Nanobody recognition of a viral head decoration protein

The target was a head decoration protein from a viral metagenome, or possibly one domain of it: MSQQIGHIEFDTMGHESPQHTVGALFESPDGKTYRYVKFDDGAAVAAVAKNVCYIKAIDLANGVYTISSDYADAGSLRNFVDGVFLSALTDGYYGFVQTYGECKGVATDGGGDIVKGDFAIAAAANGQVDRMIAGTAPTYKVVGLALADDGLATVDLFLLLAQ

The starting nanobody was: QVKLEESGGGLVQAGGSLRLSCAASGRTFSMDFSGWFRQTPGKERELVAAIDRRGSRTHYADSVKGRFTISRDNAKSTVYLQMNSLKPEDTAVYYCAALDRRENAVYWGPGTQVTVSS

Predicted structure:
């Protein structure tokens, strides 16, 4: 069951100790969904806001739900995208990522070829999305649906991850 | 395999109503996302309405809010778009799409023409 707390701030830099049930989904009144996770790159470098993140480890019985900014480092493939960072979440801290609903300014590979109405998939570069090629099966995780033509380096998506 | 097929399109006078249906056939899947899109010649396909798997959360383009309603019947693997107070600007080919998150698969219907006359 998602827990709604009226003053939850989803875009903080996080907390060293968990403040919520790790791995739990939180639904906000505007129809967005967030997951409470531990960011764990092991690099002492904060997350980049609006980059996608990747599942690193899940063991809910022991309170483990960790994500990484680097799919190769975490042993995750691009197929394991979990959400989008909202802030410069501190490495090793617990915080939220967005999984569903409107998310402006998601990072792209800079190709400028995502158009309104395209599905977007995980890109080759960490943290980014790319165009799903029409008429083919998606090679990597479908992340969302483009709500506008992309900018030079970003695209507004309707996220289609966990809900 | 999985196929989506739209129905219910046609010609209607401005101010009228139409109900589009999108039925999934073949292998049953959860339709973790379902959406209606529309496209006019020379323009990009745009999202019109979206609905989550449970039918509990919907999203609408600003141009259709208050006039269009998306719904789904999971027992029939069907998604609907009720279109009321139609305007000539709503004239387009309407497509449904569905996402199977488990299989990471996106399916599209072939589209149905909606024409709204003045």
């Amino acid at each position: 069951m998602s827990q709604q707390i009226g003053h939850i701030e989803f875009d903080t830099m996080g907390h060293e100790s968990p403040q919520h049930t790790v791995g739990a989904l939180f639904e906000s009144p505007d129809g967005k969904t967030y997951r409470y996770v531990k960011f764990d790159d092991g690099a002492a470098v904060a997350a980049v806001a609006k980059n996608v993140c990747y599942i690193k480890a899940i063991d809910l019985a022991n309170g483990v739900y960790t994500i990484s900014s680097d799919y190769a480092d975490a042993g995750s493939l691009r197929n394991f995208v979990d959400g989008v960072f909202l802030s410069a979440l501190t490495d090793g801290y617990y915080g939220f990522v967005q999984t569903y609903g409107e998310c402006k300014g998601v990072a792209t590979d800079g190709g400028g070829d995502i158009v309104k109405g395209d599905f977007a998939i995980a890109a080759a570069a960490n943290g980014q999305v790319d165009r799903m090629i029409a008429g083919t099966a998606p090679t990597y995780k479908v992340v969302g649906l483009a709500l506008a033509d992309d900018g030079l380096a970003t695209v507004d998506l309707f996220l289609l991850l966990a809900q | 395999q999985v196929k989506l097929e739209e129905s219910g399109g046609g010609l209607v006078q401005a101010g009228g109503s139409l109900r589009l249906s999108c039925a999934a056939s073949g292998r049953t899947f959860s339709m973790d996302f379902s959406g209606w899109f529309r496209q006019t010649p020379g323009k990009e396909r745009e999202l019109v309405a979206a609905i989550d798997r449970r039918g509990s959360r919907t999203h609408y383009a600003d141009s259709v809010k208050g006039r269009f309603t998306i719904s789904r019947d999971n027992a029939k693997s069907t998604v609907y778009l009720q279109m009321n107070s139609l305007k000539p600007e709503d004239t387009a080919v309407y497509y449904c799409a569905a996402l199977d998150r488990r299989e990471n698969a996106v399916y599209w219907g072939p589209g149905t023409q909606v024409t709204v006359s003045s």

The site centred on a hydrophobic patch formed by target Phe119, Val142, Leu145, Phe158 and Leu160, bordered by charged residues such as Glu27, Lys116 and Lys141. The nanobody engaged it through its CDR loops and adjoining framework. Numbering is sequential along each chain, and all mutations were in the nanobody. Structures and binding changes alike were computed, not measured in a laboratory.

1. Introducing Met31 to Ile in CDR1 gave no real shift in predicted binding. Neither side chain touched the target steadily. Binder Phe33 gained contact with target Leu145, while binder Arg53 lost its backbone hydrogen bond to target Gln163. The starting design remained the current lead.

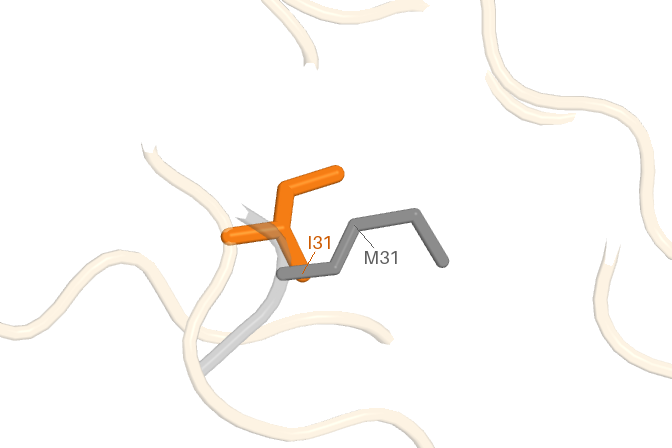
Met31 to Ile, with the old side chain gray and the new one orange; target residues, blue in the close-ups, are too distant to appear here. These views use one predicted model apiece and draw its polar contacts as dashes; the text goes by what most predictions agree on, which may be fewer bonds.

2. Arg53 to Phe, Arg101 to Tyr and Val106 to Lys together amounted to a large predicted downgrade, with no reliable binding arrangement. Arg53 had bonded to target Gln163, Arg101 to the backbone of target Leu161, and Val106 had rested against target Phe119 and Met132. A charge beside those greasy residues may have been costly, but no mutation was isolated.

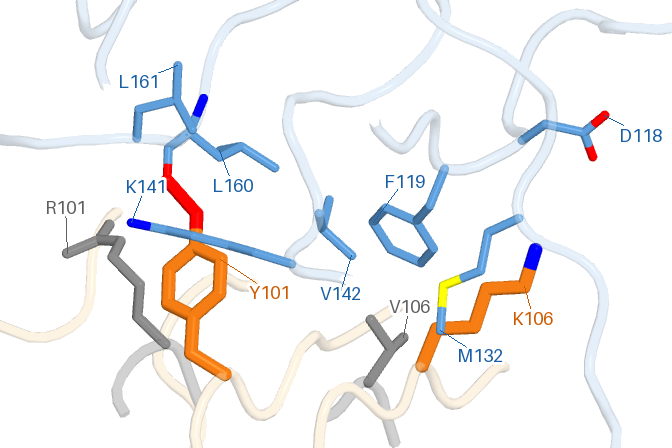
Arg101 to Tyr and Val106 to Lys, with target residues including Phe119, Met132 and Leu161.

3. Between the current lead and a variant carrying Asp52 to Asn, Arg53 to Leu and Leu99 to Ala, the better predicted binder was the lead, by far. The variant could not be placed with confidence. Leu99 in CDR3 had covered target Val142 and Leu160, which alanine is probably too short to do, although the CDR2 mutations may have contributed.

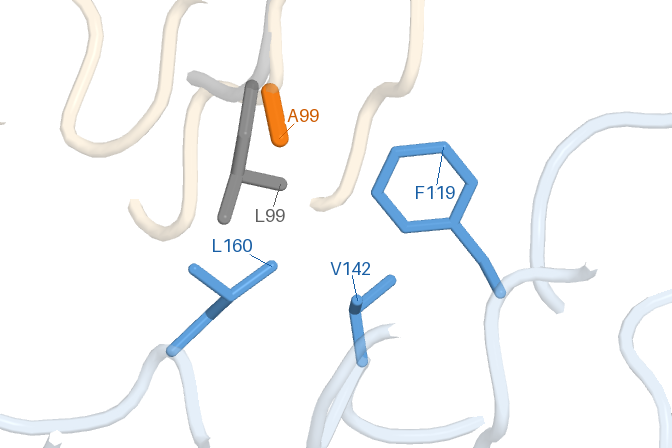
Leu99 to Ala, laid onto the earlier design's pose, with target Phe119, Val142 and Leu160.

4. Arg57 to Phe, Leu99 to Tyr and Arg101 to Tyr brought an improvement in predicted binding, and the variant became the current lead. The pose shifted. Position 57 in CDR2 gave up a salt bridge to target Glu27 and nearby hydrogen bonds to lie against target Glu102, Leu147 and Phe158. Tyr99 still covered target Val142 and Leu160 and added a hydrogen bond to Lys141. Tyr101 lost the arginine's hydrogen bond but touched target Lys141, Leu161 and Ala162, and binder Glu44 paired with target Arg131. Broader hydrophobic coverage plausibly helped, though the credit could not be divided.

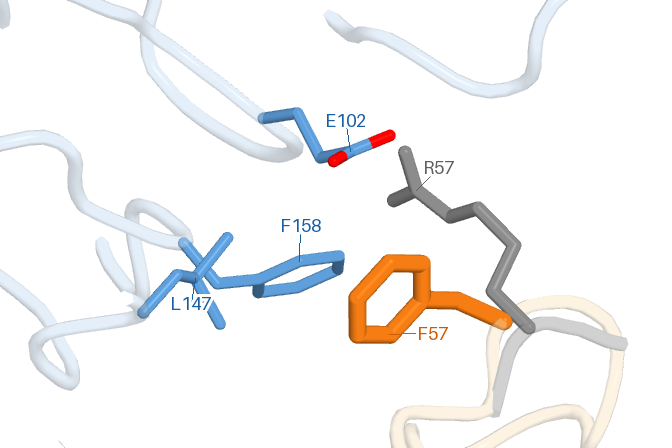
Arg57 to Phe, with the old binder laid onto the new pose, beside target Glu102, Leu147 and Phe158.

5. Phe33 to Met, Tyr101 to Glu and Asn104 to Trp were together a downgrade to modelled binding. Met33 kept the phenylalanine's contacts, and Glu101 traded packing for a salt bridge to target Lys141. Trp104 reached target Asn79 and Phe80 but forfeited the asparagine's hydrogen bonds to the backbone of target Tyr140 and Val142, a loss the new contacts may not have repaid.

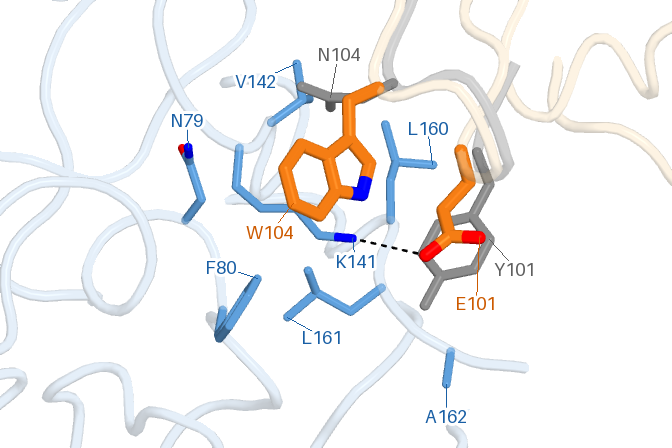
Asn104 to Trp and Tyr101 to Glu, with target residues including Asn79, Phe80 and Lys141.

6. Of the current lead and a variant with Phe33 to Leu, Ala50 to Ile and Asn104 to Leu, the lead was predicted to bind far better. Leu33 retained the ring's partners, and Ile50 pressed on target Leu145, which alanine had only grazed. Leu104 touched target Lys141 but could not make the asparagine's hydrogen bonds. Their loss, or crowding at position 50, could explain the decline.

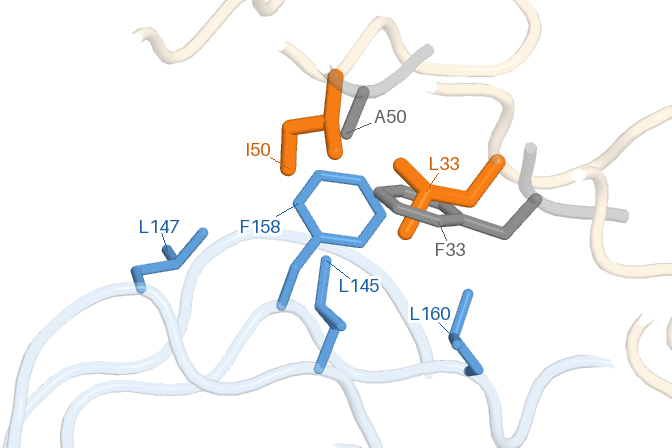
Phe33 to Leu and Ala50 to Ile, with target Leu145, Leu147, Phe158 and Leu160.

7. Introducing His59 to Trp in CDR2 left predicted binding about level. The larger ring kept target Leu147 and reached Lys116, while binder Tyr101 slipped off target Lys141. Extra bulk here was apparently tolerated without benefit, and the lead stood.

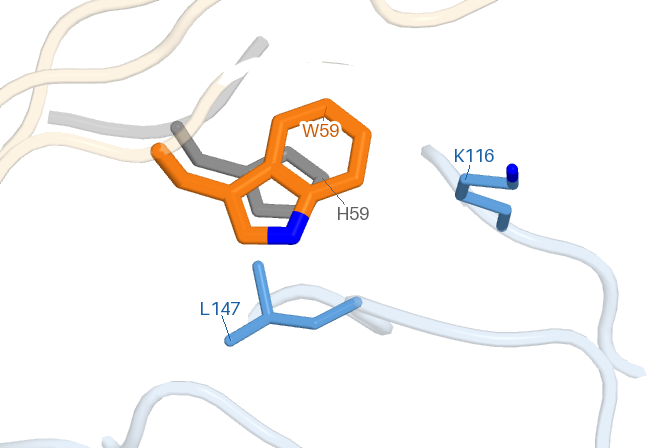
His59 to Trp, with target Lys116 and Leu147.

8. Tyr101 to Ser was a neutral mutation for computed binding and was not retained. Serine only brushed the target where the ring had lain against Lys141, Leu161 and Ala162. Binder Val106 and Trp108 gained contacts along the target's 134–138 loop, so either these compensated or the ring contributed little.

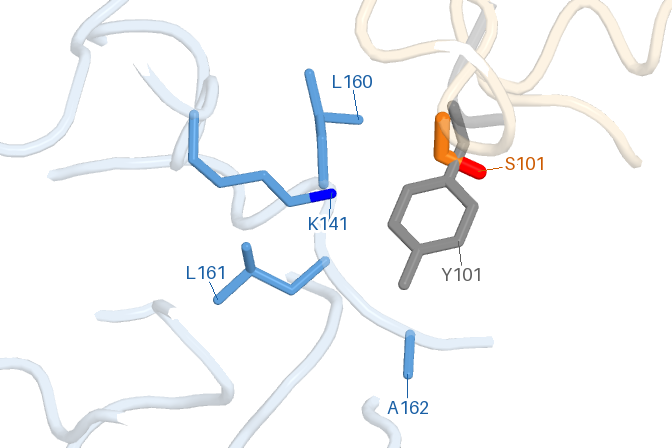
Tyr101 to Ser, with target Lys141, Leu160, Leu161 and Ala162.

9. Between the current lead and the Phe33 to Leu variant, the better predicted binder was the variant, which became the lead. This CDR1 position kept target Leu145, Phe158 and Leu160 and added Phe119, while binder Val106 and Trp108 settled against the target's 134–138 loop. The smaller, branched side chain may have allowed closer seating. The decline in step 6 therefore probably came from the accompanying mutations.

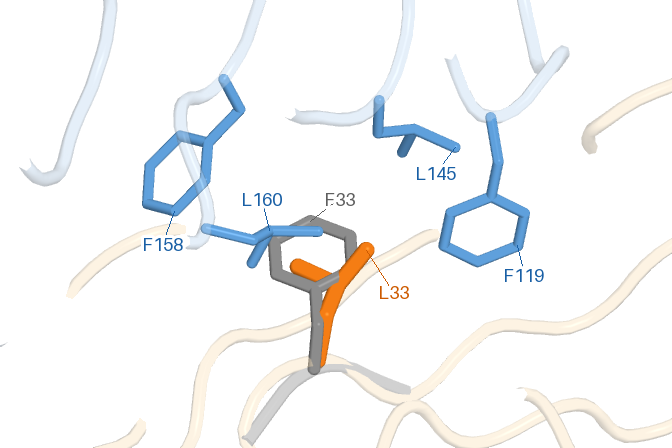
Phe33 to Leu, with target Phe119, Leu145, Phe158 and Leu160.

10. Tyr101 to Pro produced a decline in predicted binding. Contact with target Leu161 and Ala162 disappeared, and binder Leu33 and Val106 lost target Phe119 and Pro138, respectively. Since serine had been tolerated, proline's constraint on the CDR3 backbone was a likelier cause than the missing ring.

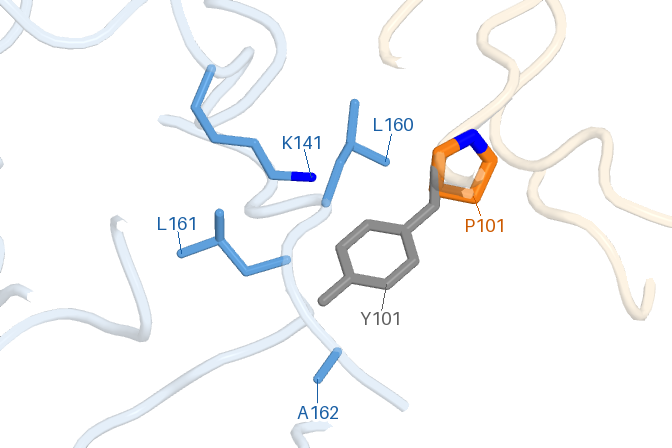
Tyr101 to Pro, with target Lys141, Leu160, Leu161 and Ala162.

11. Tyr99 to Trp was a large downgrade to modelled binding. The indole kept target Val142 and Leu160 and added Phe119, while binder Asp32, Phe37 and Asp52 lost contacts and new polar ones formed elsewhere. The contacts did not explain so steep a fall, but tryptophan may have been too bulky for this central position.

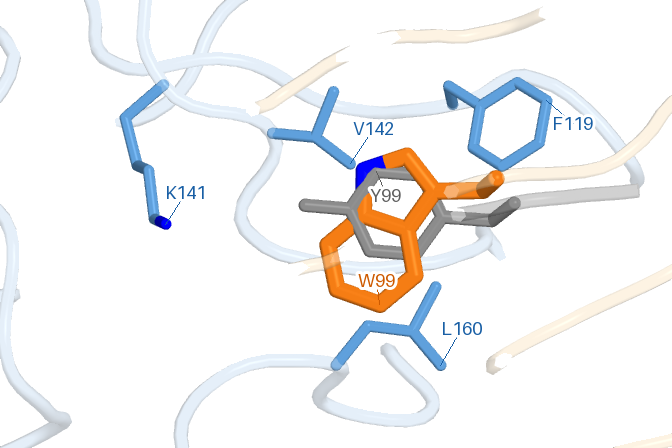
Tyr99 to Trp, with target Phe119, Lys141, Val142 and Leu160.

12. Of the current lead and the Asp32 to Asn variant, neither was clearly the better predicted binder, so the lead stayed. This CDR1 residue lost its backbone hydrogen bond to target Tyr100, while binder Asp52 gained a bond to that tyrosine. The charge at position 32 appeared dispensable.

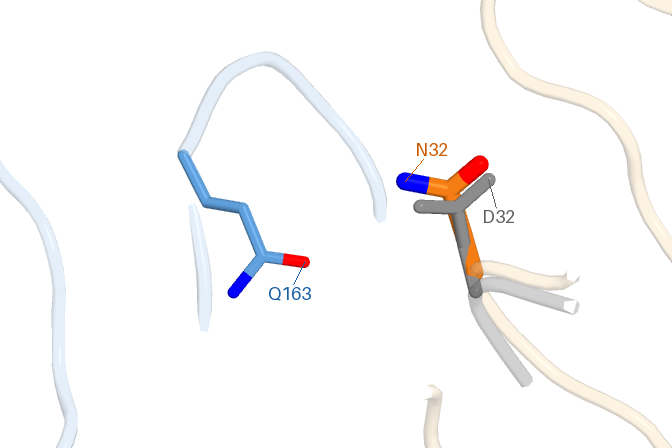
Asp32 to Asn, with target Gln163.

13. Introducing Tyr99 to Phe gave no appreciable shift in computed binding, and tyrosine was retained. Both rings covered target Val142 and Leu160, suggesting that this packing mattered more than the hydroxyl.

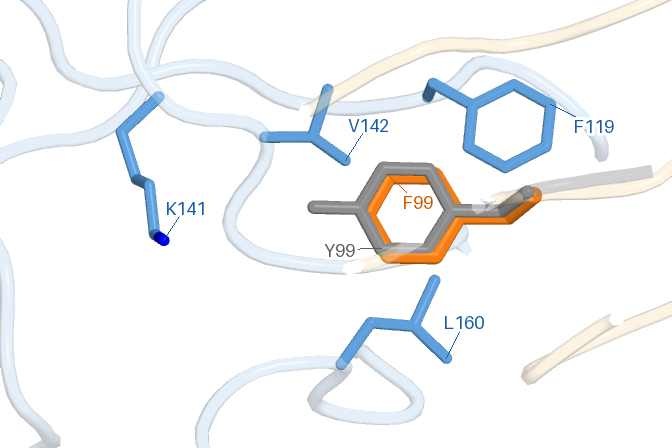
Tyr99 to Phe, with target Phe119, Lys141, Val142 and Leu160.

14. Arg53 to Gly, Tyr101 to Asp and Asn104 to Thr made a severe predicted downgrade, leaving no dependable model of the complex. The original residues had contacted target Gln163, Leu161 and Ala162, and the Tyr140–Val142 stretch. Threonine may have been too short to reproduce the asparagine's hydrogen bonds, but the individual effects remained unresolved.

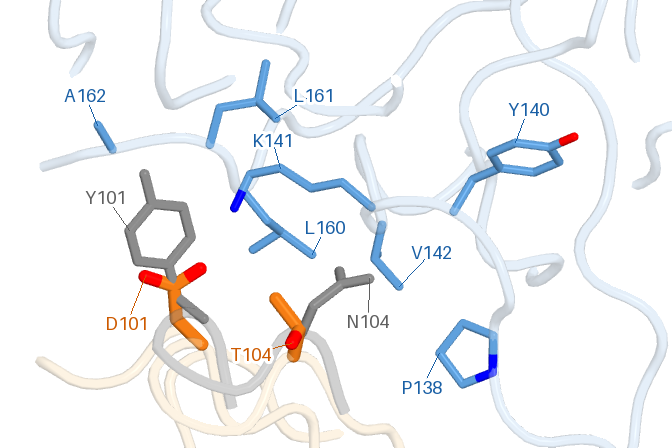
Asn104 to Thr and Tyr101 to Asp, with target residues including Tyr140, Val142 and Leu161.

15. Between the current lead and its Met31 to Ile variant, the better predicted binder was the variant, which took over as lead. Position 31 still made no steady target contact. Elsewhere, binder Phe37 gained target Phe119, binder Arg45 reached target Gly135, and binder Asp52 bonded to target Tyr100, while some other contacts lapsed. The mutation had been neutral in step 1, so its effect was presumably indirect and dependent on the intervening changes.

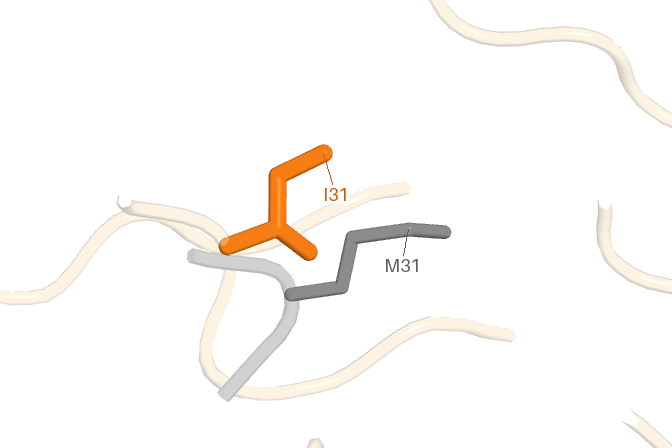
Met31 to Ile, with no target residue near enough to be drawn.

16. Introducing Tyr99 to Phe into this lead left predicted binding essentially unchanged. Phenylalanine preserved the packing on target Phe119, Val142 and Leu160 but dropped a hydrogen bond to the Leu160 backbone. That bond seemed to add little, and the lead kept its tyrosine.

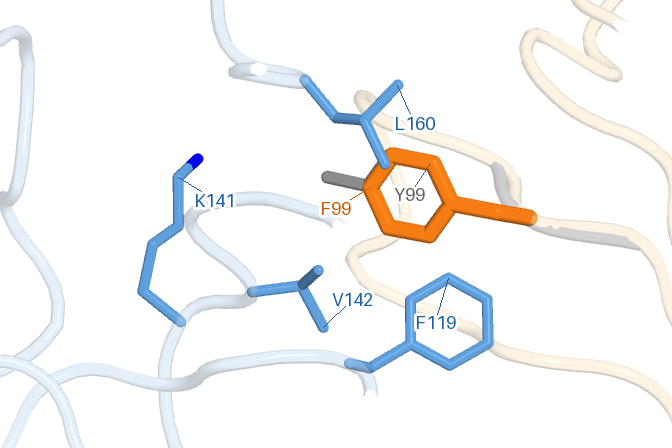
Tyr99 to Phe, with target Phe119, Lys141, Val142 and Leu160.

17. Arg53 to Ser, Tyr99 to Phe and Val106 to Leu were jointly a downgrade to modelled binding. Position 53 only skimmed target Gln163 in either form. Phe99 lost target Phe119 along with the hydrogen bond, Leu106 lost target Met132, and binder Trp108 no longer bonded to the backbone of target Thr136. Because Phe99 alone had been neutral, suspicion fell on the other mutations, particularly a poorer fit of leucine at 106.

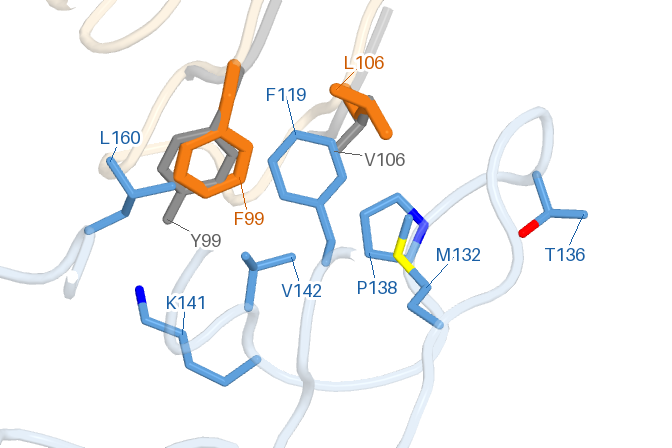
Val106 to Leu and Tyr99 to Phe, with target residues including Phe119, Met132 and Pro138.

The best design came from step 15 and carried Met31 to Ile, Phe33 to Leu, Arg57 to Phe, Leu99 to Tyr and Arg101 to Tyr. It was predicted to bind far better than the start, with a confidently modelled interface. Its sequence was: QVKLEESGGGLVQAGGSLRLSCAASGRTFSIDLSGWFRQTPGKERELVAAIDRRGSFTHYADSVKGRFTISRDNAKSTVYLQMNSLKPEDTAVYYCAAYDYRENAVYWGPGTQVTVSS

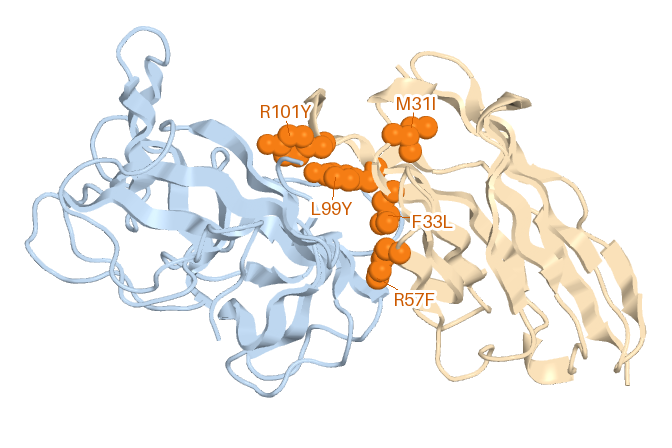
The final complex, with the target pale blue, the binder pale orange and side chains differing from the start as orange spheres.

The predictions favored well-fitted hydrophobic side chains over the target's Phe119–Val142–Leu160 patch: leucine at binder position 33 and tyrosine or phenylalanine at 99, supported by Phe37, Val106 and Trp108. Phenylalanine at 57 covered target Leu147 and Phe158, though it was never tested alone, and isoleucine at 31 helped only in the later background. Binder Asn104 appeared worth keeping for its hydrogen bonds to the target backbone, as every variant replacing it fared worse, always alongside other mutations. The same caution applied to Arg53 and Val106. At the rim, binder Glu44, Arg54 and Asp62 complemented target Arg131, Glu27 and Lys116, while positions 32, 59 and 101 allowed some latitude. The predictions argued against tryptophan at 99 and proline at 101, and against assuming that more contact meant a better fit.